# Designing a nanobody against a Burkholderia phage portal protein

The target is a phage portal protein from Burkholderia, possibly a single domain of it.

Target sequence: MSAAACILYSDVPERLLVSAIRHRDGVTEADLIAFDECPFSGEITETEHGTQIAFPWPRNRTMRHAIGDWLTHHGINFAVVM

Starting nanobody, numbered sequentially along the chain: QVQLQESGGGLVQAGGSLRLSCAASGNTISDFDMGWYRQAPGKEREFVAAIFEFGKTNYADSVKGRFTISRDNAKNTVYLQMNSLKPEDTAVYYCASNYWDYWGQGTQVTVSS

Predicted complex (target, then binder):
């Protein structure tokens, strides 16, 4: 089962949203968003709790640190969903 | 399983340039997000650059403006163009994807003053 680091769209500072690139994946039809300096793109989903963004939370510790540090640097709270 | 082979490292003077290559086999890299990471002596591996499947590129702050990641889908290869190299860029460089639990052997870059 793939883990994800999930954030609320509303928690993303506007300065990051202004420069972010959105893309609908042509194969999976996933709604993707890429933020400047972020190592991964996230998937935008609508949930009962509002709009979320889910980033990969890989088993590789270096990659987890890369995404976790980016989120923490920008003050964005995240929850890991296994 | 995908195999990744990094190449292009070497010894270069500060201010110089190198281009790293990451040739992939076993899967088509255009279907995945790809990235470069590096590990300096005595330090943990750190993120350097990413190229997403839809073409967007991202960089760690320490290399932004000096390094450029790119992809040649016909050659199934990812590149890292490194300009204005500094001694602090000395490290083993690895290409990887968050979709695979695999690192290549890496390629050594040494920047002398």

All structures and binding effects described here are computed, and only experiments could confirm them.

## Variant 1: Ile29→Val

What follows from shortening this side chain in the binder's CDR1 loop?

Prediction: Affinity decreases, and the starting design stays. Neither residue touches the target steadily. Elsewhere, binder Asp101 gains contact with target Pro58 and Arg59, while binder Tyr37 and Asn98 lose target Met63 and Pro56, respectively. Any effect is probably indirect.

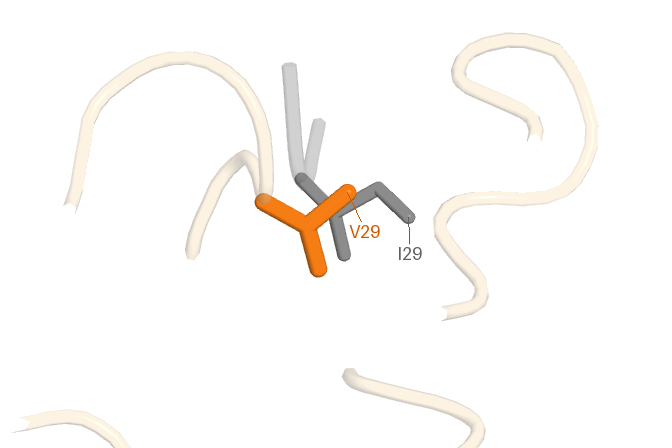
Ile29→Val, with the old side chain gray and the new one orange; target residues, blue in the close-ups, are too distant to appear here. Here and below, any dashes link polar atoms that lie close in one sampled model; only those that persist from model to model count as bonds in the text.

## Variant 2: Tyr59→Phe

How does the binder respond to losing a hydroxyl group in CDR2?

Prediction: Affinity increases, making this the best design so far. Both rings only graze target Glu37, so the contacts do not explain the gain. Phe59 is carried forward.

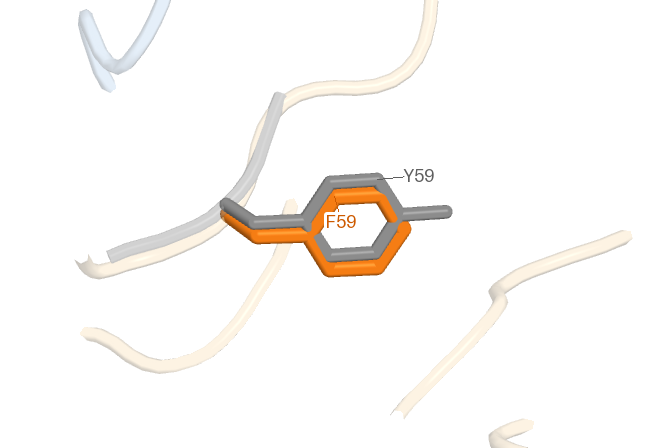
Tyr59→Phe, with no target residue near enough to be drawn.

## Variant 3: Phe52→Tyr and Phe59→Asn

What happens when both of these CDR2 positions become more polar?

Prediction: Affinity decreases sharply, and neither mutation is kept. Tyr52 retains the phenylalanine's contacts with target Ala34, Phe40 and Ser41, but gives up Pro39 and hydrogen-bonds to the Cys38 backbone. Binder Asn58 loses its own bond to that backbone, so the new bond may merely replace an old one. Position 59 remains marginal to the interface, and the effects of the two mutations cannot be separated.

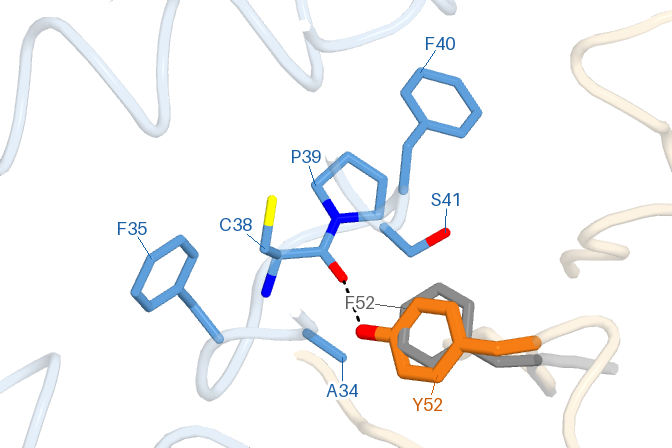
Phe52→Tyr beside target Ala34, Cys38, Pro39, Phe40 and Ser41.

## Variant 4: Ala50→Gln

How does a longer, polar side chain fare at this CDR2 position?

Prediction: Affinity decreases steeply, so Ala50 stays. The alanine lies at the very edge of contact with target Pro39. With glutamine, the binder cannot be placed reliably on the target, which suggests too little room for the larger group.

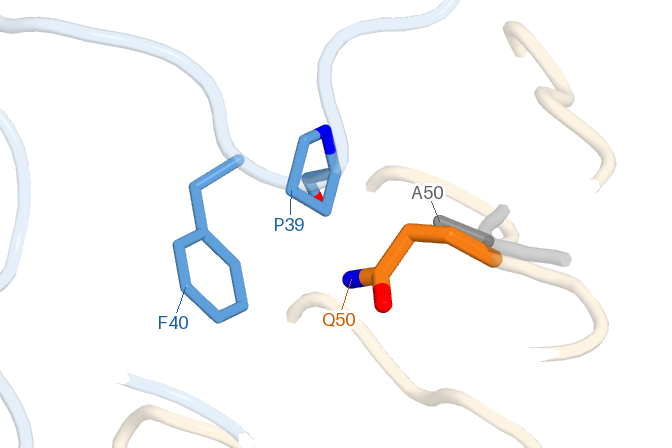
Ala50→Gln near target Pro39 and Phe40.

## Variant 5: Phe52→Leu and Phe54→Ser

What is the effect of replacing two CDR2 rings with smaller side chains?

Prediction: Affinity increases, and both mutations join the best design so far. Leu52 keeps nonpolar contact with target Ala34 and Phe40 but releases Pro39 and Ser41. Ser54 keeps target His23 while leaving Leu32, Ala34 and Ser41.

Meanwhile, binder Asp33 settles against target Phe40 and Ser41 and adds a hydrogen bond to the Ser41 backbone, although binder Asp101 and Trp103 lose some packing. The smaller side chains may let Asp33 approach more closely, but neither mutation can be credited alone.

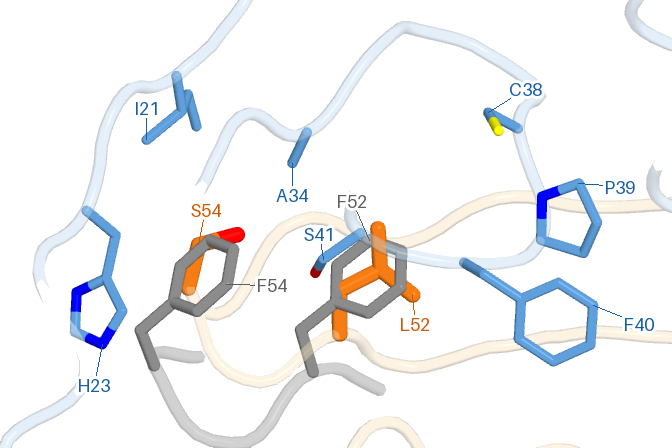
Phe52→Leu and Phe54→Ser among target His23, Ala34, Pro39, Phe40 and Ser41.

## Variant 6: Asp33→Ser

What does a smaller, uncharged side chain do at this CDR1 position?

Prediction: A large decrease in affinity leaves Asp33 in place. The aspartate rests against target Phe40 and Ser41 and hydrogen-bonds to both the side chain and backbone of Ser41. Serine only brushes target Pro39 and Phe40, probably being too short to make those bonds. Binder Glu53 also loses touch with target His23 and Asp25.

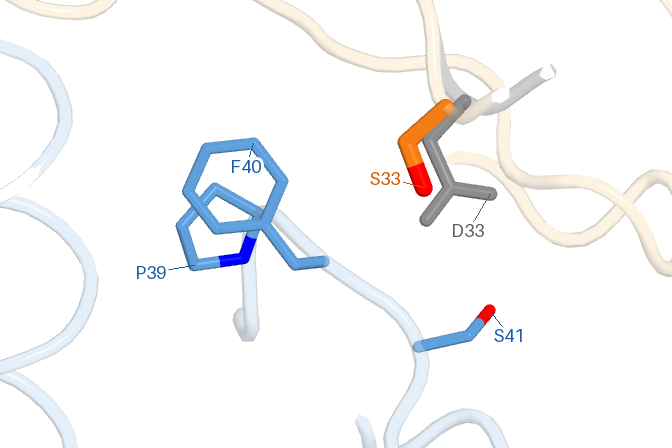
Asp33→Ser beside target Pro39, Phe40 and Ser41.

## Variant 7: Asp33→Ile

How does a branched hydrocarbon compare at the same site?

Prediction: Affinity again decreases greatly, and Asp33 is retained. Isoleucine contacts target Phe40, but its side chain cannot hydrogen-bond to Ser41. Binder Leu52 and Glu53 lose packing too. Together with the serine result, this suggests that the bonds to Ser41 help seat the neighboring CDR2 loop.

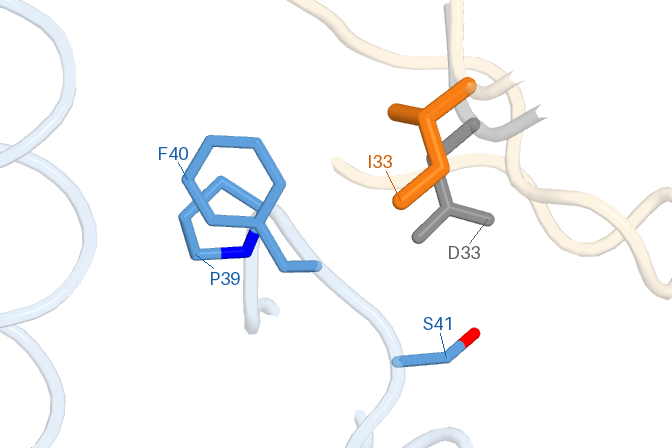
Asp33→Ile facing target Pro39, Phe40 and Ser41.

## Variant 8: Glu53→Ser

What comes of trading this CDR2 acid for a small polar residue?

Prediction: Affinity decreases, so Glu53 remains. The glutamate lies against target His23 and Asp25, close to the latter's negative charge. Serine removes that repulsion but makes only glancing contact with target His23, Leu32 and Ser41. Losing the packing, with nothing to replace it, apparently outweighs the relief.

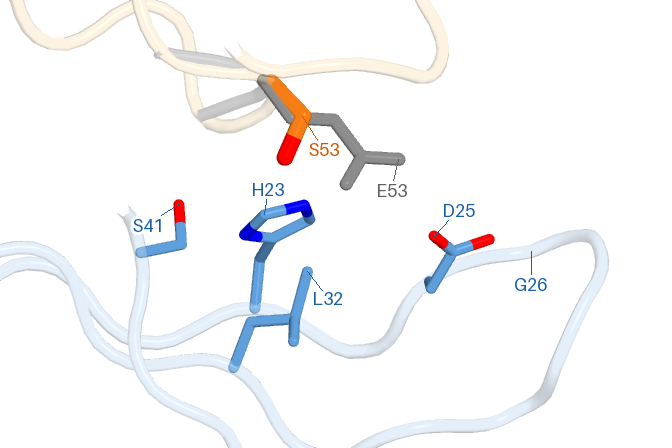
Glu53→Ser near target His23, Asp25, Leu32 and Ser41.

## Variant 9: Leu52→Ser

What happens if binder position 52 becomes small and polar?

Prediction: There is a steep decrease in affinity, and Leu52 stays. Leucine covers target Ala34 and Phe40, whereas the serine variant has no dependable modelled placement. This nonpolar patch probably needs more hydrocarbon than serine offers.

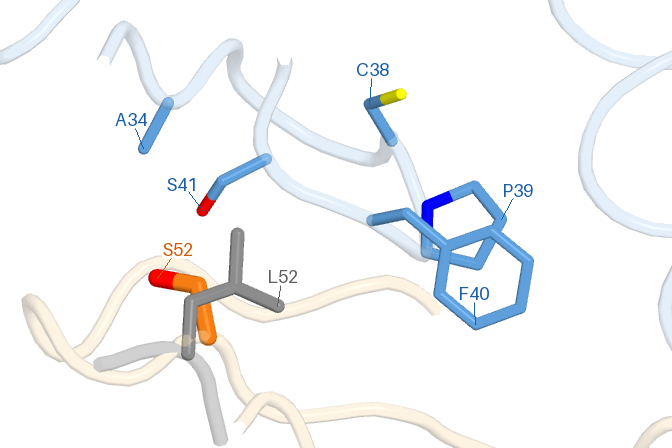
Leu52→Ser beside target Ala34, Pro39, Phe40 and Ser41.

## Variant 10: Ala50→Leu

How does a larger nonpolar residue behave at binder position 50?

Prediction: Affinity decreases sharply, and the mutation is dropped. In the best design so far, Ala50 sits directly against target Pro39. Leucine, like glutamine, leaves the binding geometry uncertain. One is nonpolar and the other polar, so size is their likely shared problem.

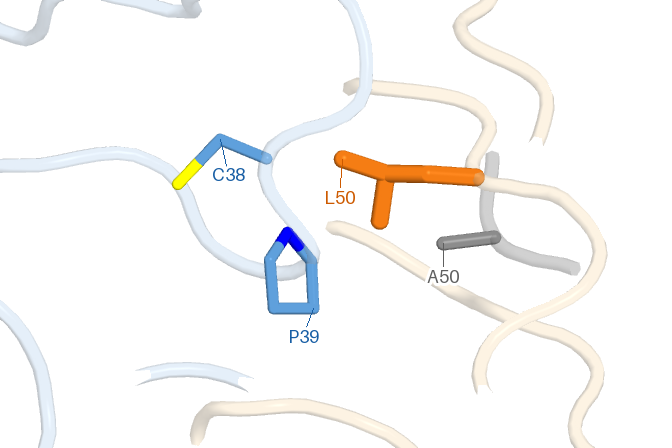
Ala50→Leu next to target Cys38 and Pro39.

## Variant 11: Ser54→Met

What does a long, flexible side chain do at this CDR2 site?

Prediction: Affinity decreases by a wide margin, so Ser54 is kept. Methionine preserves the contact with target His23 and reaches Ala34 as well. However, binder Asp33 loses its packing with target Phe40 and Ser41, and binder Lys56 loses target Ile21. Asp33 also lacked that packing when Phe54 was present, so bulk here may hold nearby residues off the target.

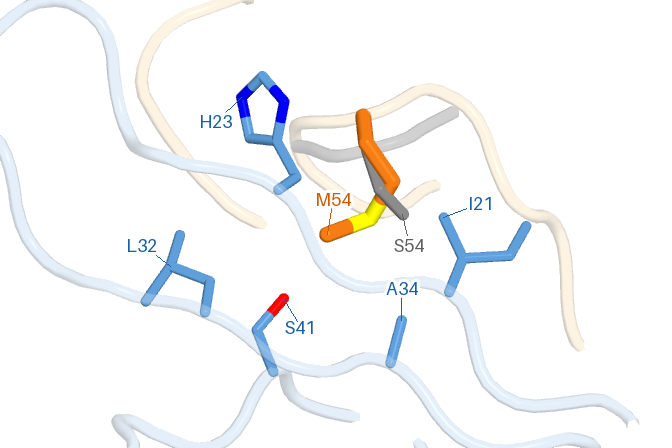
Ser54→Met among target Ile21, His23, Leu32 and Ala34.

## Variant 12: Asp33→Leu and Asn98→Asp

What results from removing a charge in CDR1 while adding one in CDR3?

Prediction: Affinity decreases greatly, and both mutations are discarded. Beforehand, Asp33 bonds to target Ser41 and Asn98 touches target Phe40 and Pro56; afterward, no trustworthy arrangement of the complex emerges. Leucine cannot supply the aspartate's hydrogen bonds, and Asp98 would bring charge to a nonpolar surface. Either could contribute.

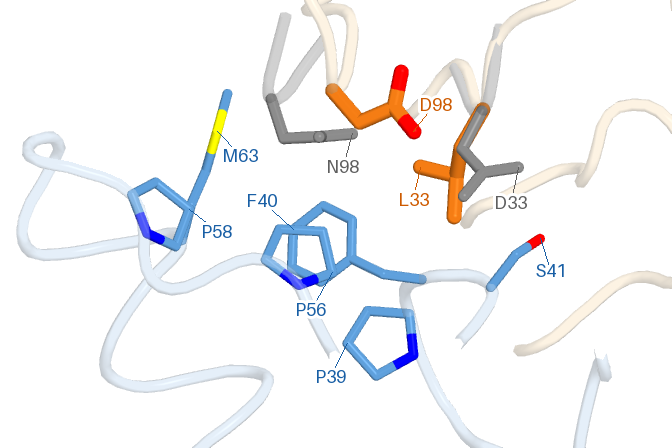
Asp33→Leu and Asn98→Asp laid onto the earlier design's pose, near target Phe40, Ser41 and Pro56.

## Variant 13: Ala96→Tyr

How does an aromatic ring fare at the base of CDR3?

Prediction: Affinity decreases, and Ala96 remains. Alanine hardly reaches target Met63, while tyrosine meets both Met63 and Phe40 and hydrogen-bonds to the Pro39 backbone. Yet binder Lys56 loses a hydrogen bond to the target Ser19 backbone, and binder Asn58 loses packing with target Cys38. The ring may gain its contacts by shifting CDR2.

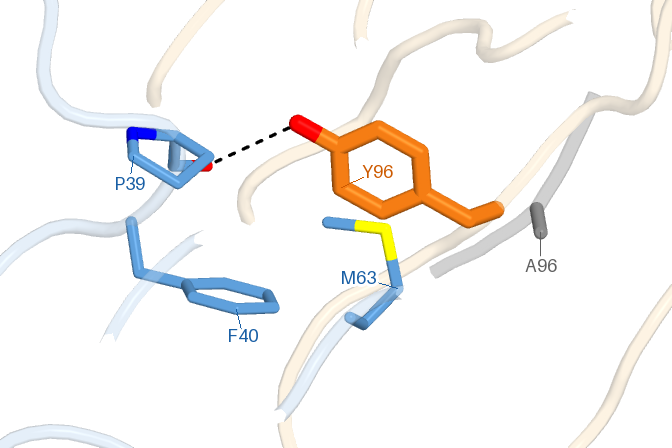
Ala96→Tyr beside target Pro39, Phe40 and Met63.

## Variant 14: Leu52→Val and Glu53→Asp

What is the effect of shortening two neighboring CDR2 side chains?

Prediction: The decrease in affinity is large, and neither mutation is carried forward. Val52 keeps target Phe40 but loses Ala34. Asp53 exchanges the glutamate's packing for a hydrogen bond to target His23, while remaining near the like charge of Asp25. Binder Asp33 also loses packing with target Ser41, and binder Asn58 its bond to the target Phe35 backbone. Reduced reach is a plausible cause, though it cannot be assigned to one mutation.

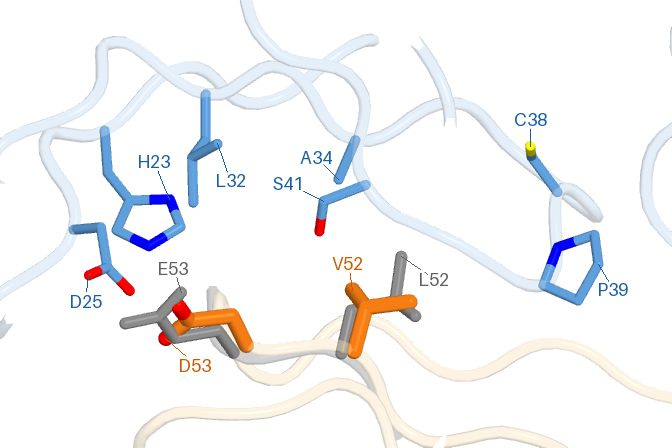
Leu52→Val and Glu53→Asp near target His23, Asp25, Leu32 and Ala34.

## Variant 15: Leu52→Trp

How does the largest aromatic side chain compare at binder position 52?

Prediction: Affinity decreases steeply, leaving Leu52 in place. The leucine's fit against target Ala34 and Phe40 gives way to a complex that cannot be modelled with confidence. Tryptophan is probably too bulky, and the earlier serine result suggests that the site has a lower size limit too.

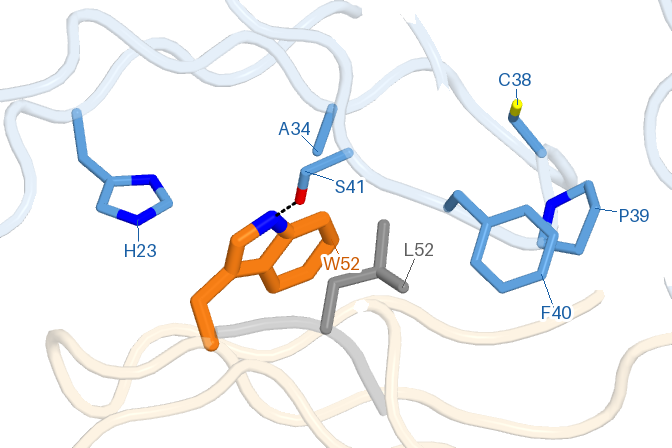
Leu52→Trp among target His23, Ala34, Pro39 and Phe40.

## Variant 16: Glu53→Ile

What happens when the acid at binder position 53 becomes a branched hydrocarbon?

Prediction: Affinity increases, and Ile53 enters the best design so far. The side chain leaves target His23 and Asp25 and nestles against Leu32, although binder Lys56 loses its bond to the target Ser19 backbone. Serine also removed the repulsion from Asp25 but lowered predicted affinity, so the new hydrophobic contact probably makes the difference.

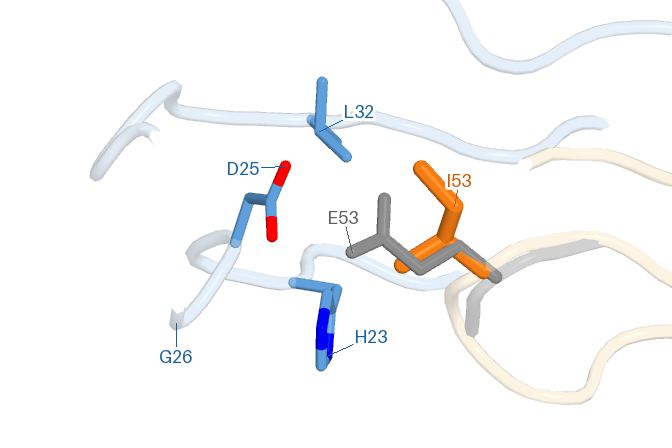
Glu53→Ile beside target His23, Asp25 and Leu32.

## Variant 17: Ala50→Gly

What follows from removing the methyl group at binder position 50?

Prediction: Affinity decreases sharply, so alanine stays. Glycine loses the contact with target Pro39, and binder Asn58 loses both its bond to the target Phe35 backbone and its packing with Asp36. Binder Arg45 swaps packing for a backbone hydrogen bond to target Thr62, and binder Lys56 regains its bond to target Ser19, evidently without compensating. A methyl group seems to be just what this space accommodates.

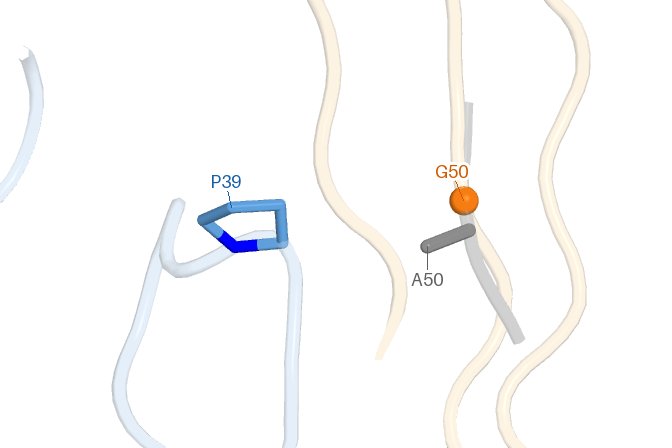
Ala50→Gly opposite target Pro39.

## Variant 18: Lys56→Phe

How does an aromatic ring compare with this CDR2 lysine?

Prediction: Affinity decreases, and Lys56 is retained. Both side chains lie along target Ile21, Ala34, Phe35 and Asp36, but only lysine forms a salt bridge with Asp36. Binder Asn58 also loses packing with that aspartate. The positive charge therefore appears to add something that nonpolar contact cannot.

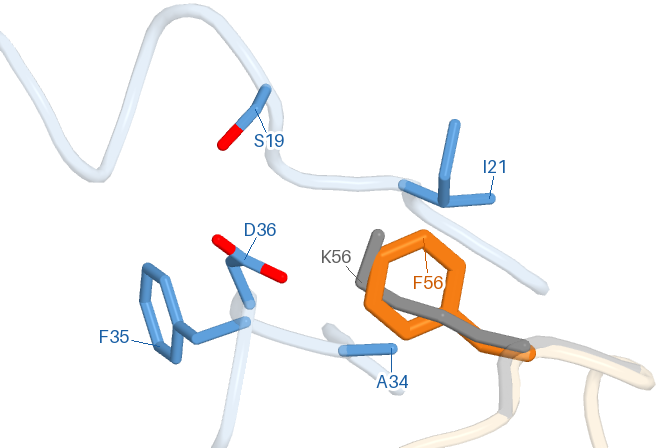
Lys56→Phe alongside target Ile21, Ala34, Phe35 and Asp36.

## The final design

The best design overall is variant 16, which carries Phe52→Leu, Glu53→Ile, Phe54→Ser and Tyr59→Phe. Its predicted affinity is much higher than that of the starting design, and its interface is modelled with confidence.

Final sequence: QVQLQESGGGLVQAGGSLRLSCAASGNTISDFDMGWYRQAPGKEREFVAAILISGKTNFADSVKGRFTISRDNAKNTVYLQMNSLKPEDTAVYYCASNYWDYWGQGTQVTVSS

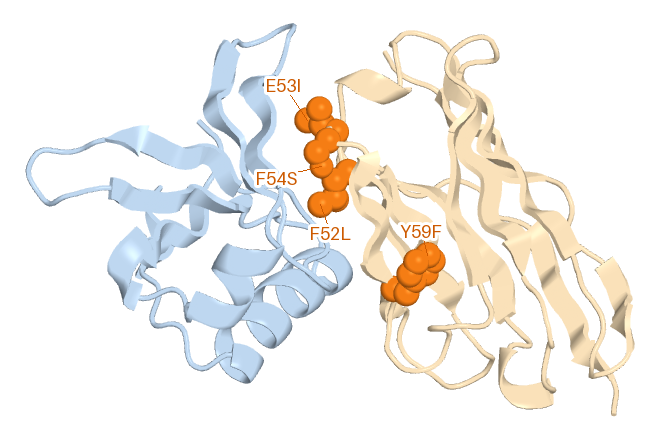
The whole final complex, with the target pale blue, the binder pale orange and the side chains that differ from the start shown as orange spheres.

## What this target wants from a binder

The predictions favor a close fit around the target's stretch from Leu32 to Ser41. On the binder, they favor aspartate at 33 to hydrogen-bond with target Ser41, alanine at 50 against Pro39, and a medium-sized hydrophobic residue, leucine, at 52 over Ala34 and Phe40. They also favor isoleucine at 53 to reach target Leu32, a small serine at 54 beside His23, and lysine at 56 to pair with Asp36. Ile29 and Phe59 are preferred without a clear explanation from the contacts.

Other binder residues support the modelled interface but were not changed individually. Asn58 hydrogen-bonds to the backbone of target Phe35, Glu37 and Cys38, and Asn98 touches Phe40 and Pro56. Lys64 and Asp101 form salt bridges with target Glu37 and Arg59, respectively. Framework Tyr37, Arg45, Phe47 and Trp103 together cover target Pro39, Asn60, Thr62, Met63 and Ala66.

The predictions argue against removing the Asp33 hydrogen bonds or the Lys56 charge, against making position 50 larger or smaller, and against very small or very large residues at 52. They also disfavor added bulk at 54 or 96, where new contacts come at the expense of established ones.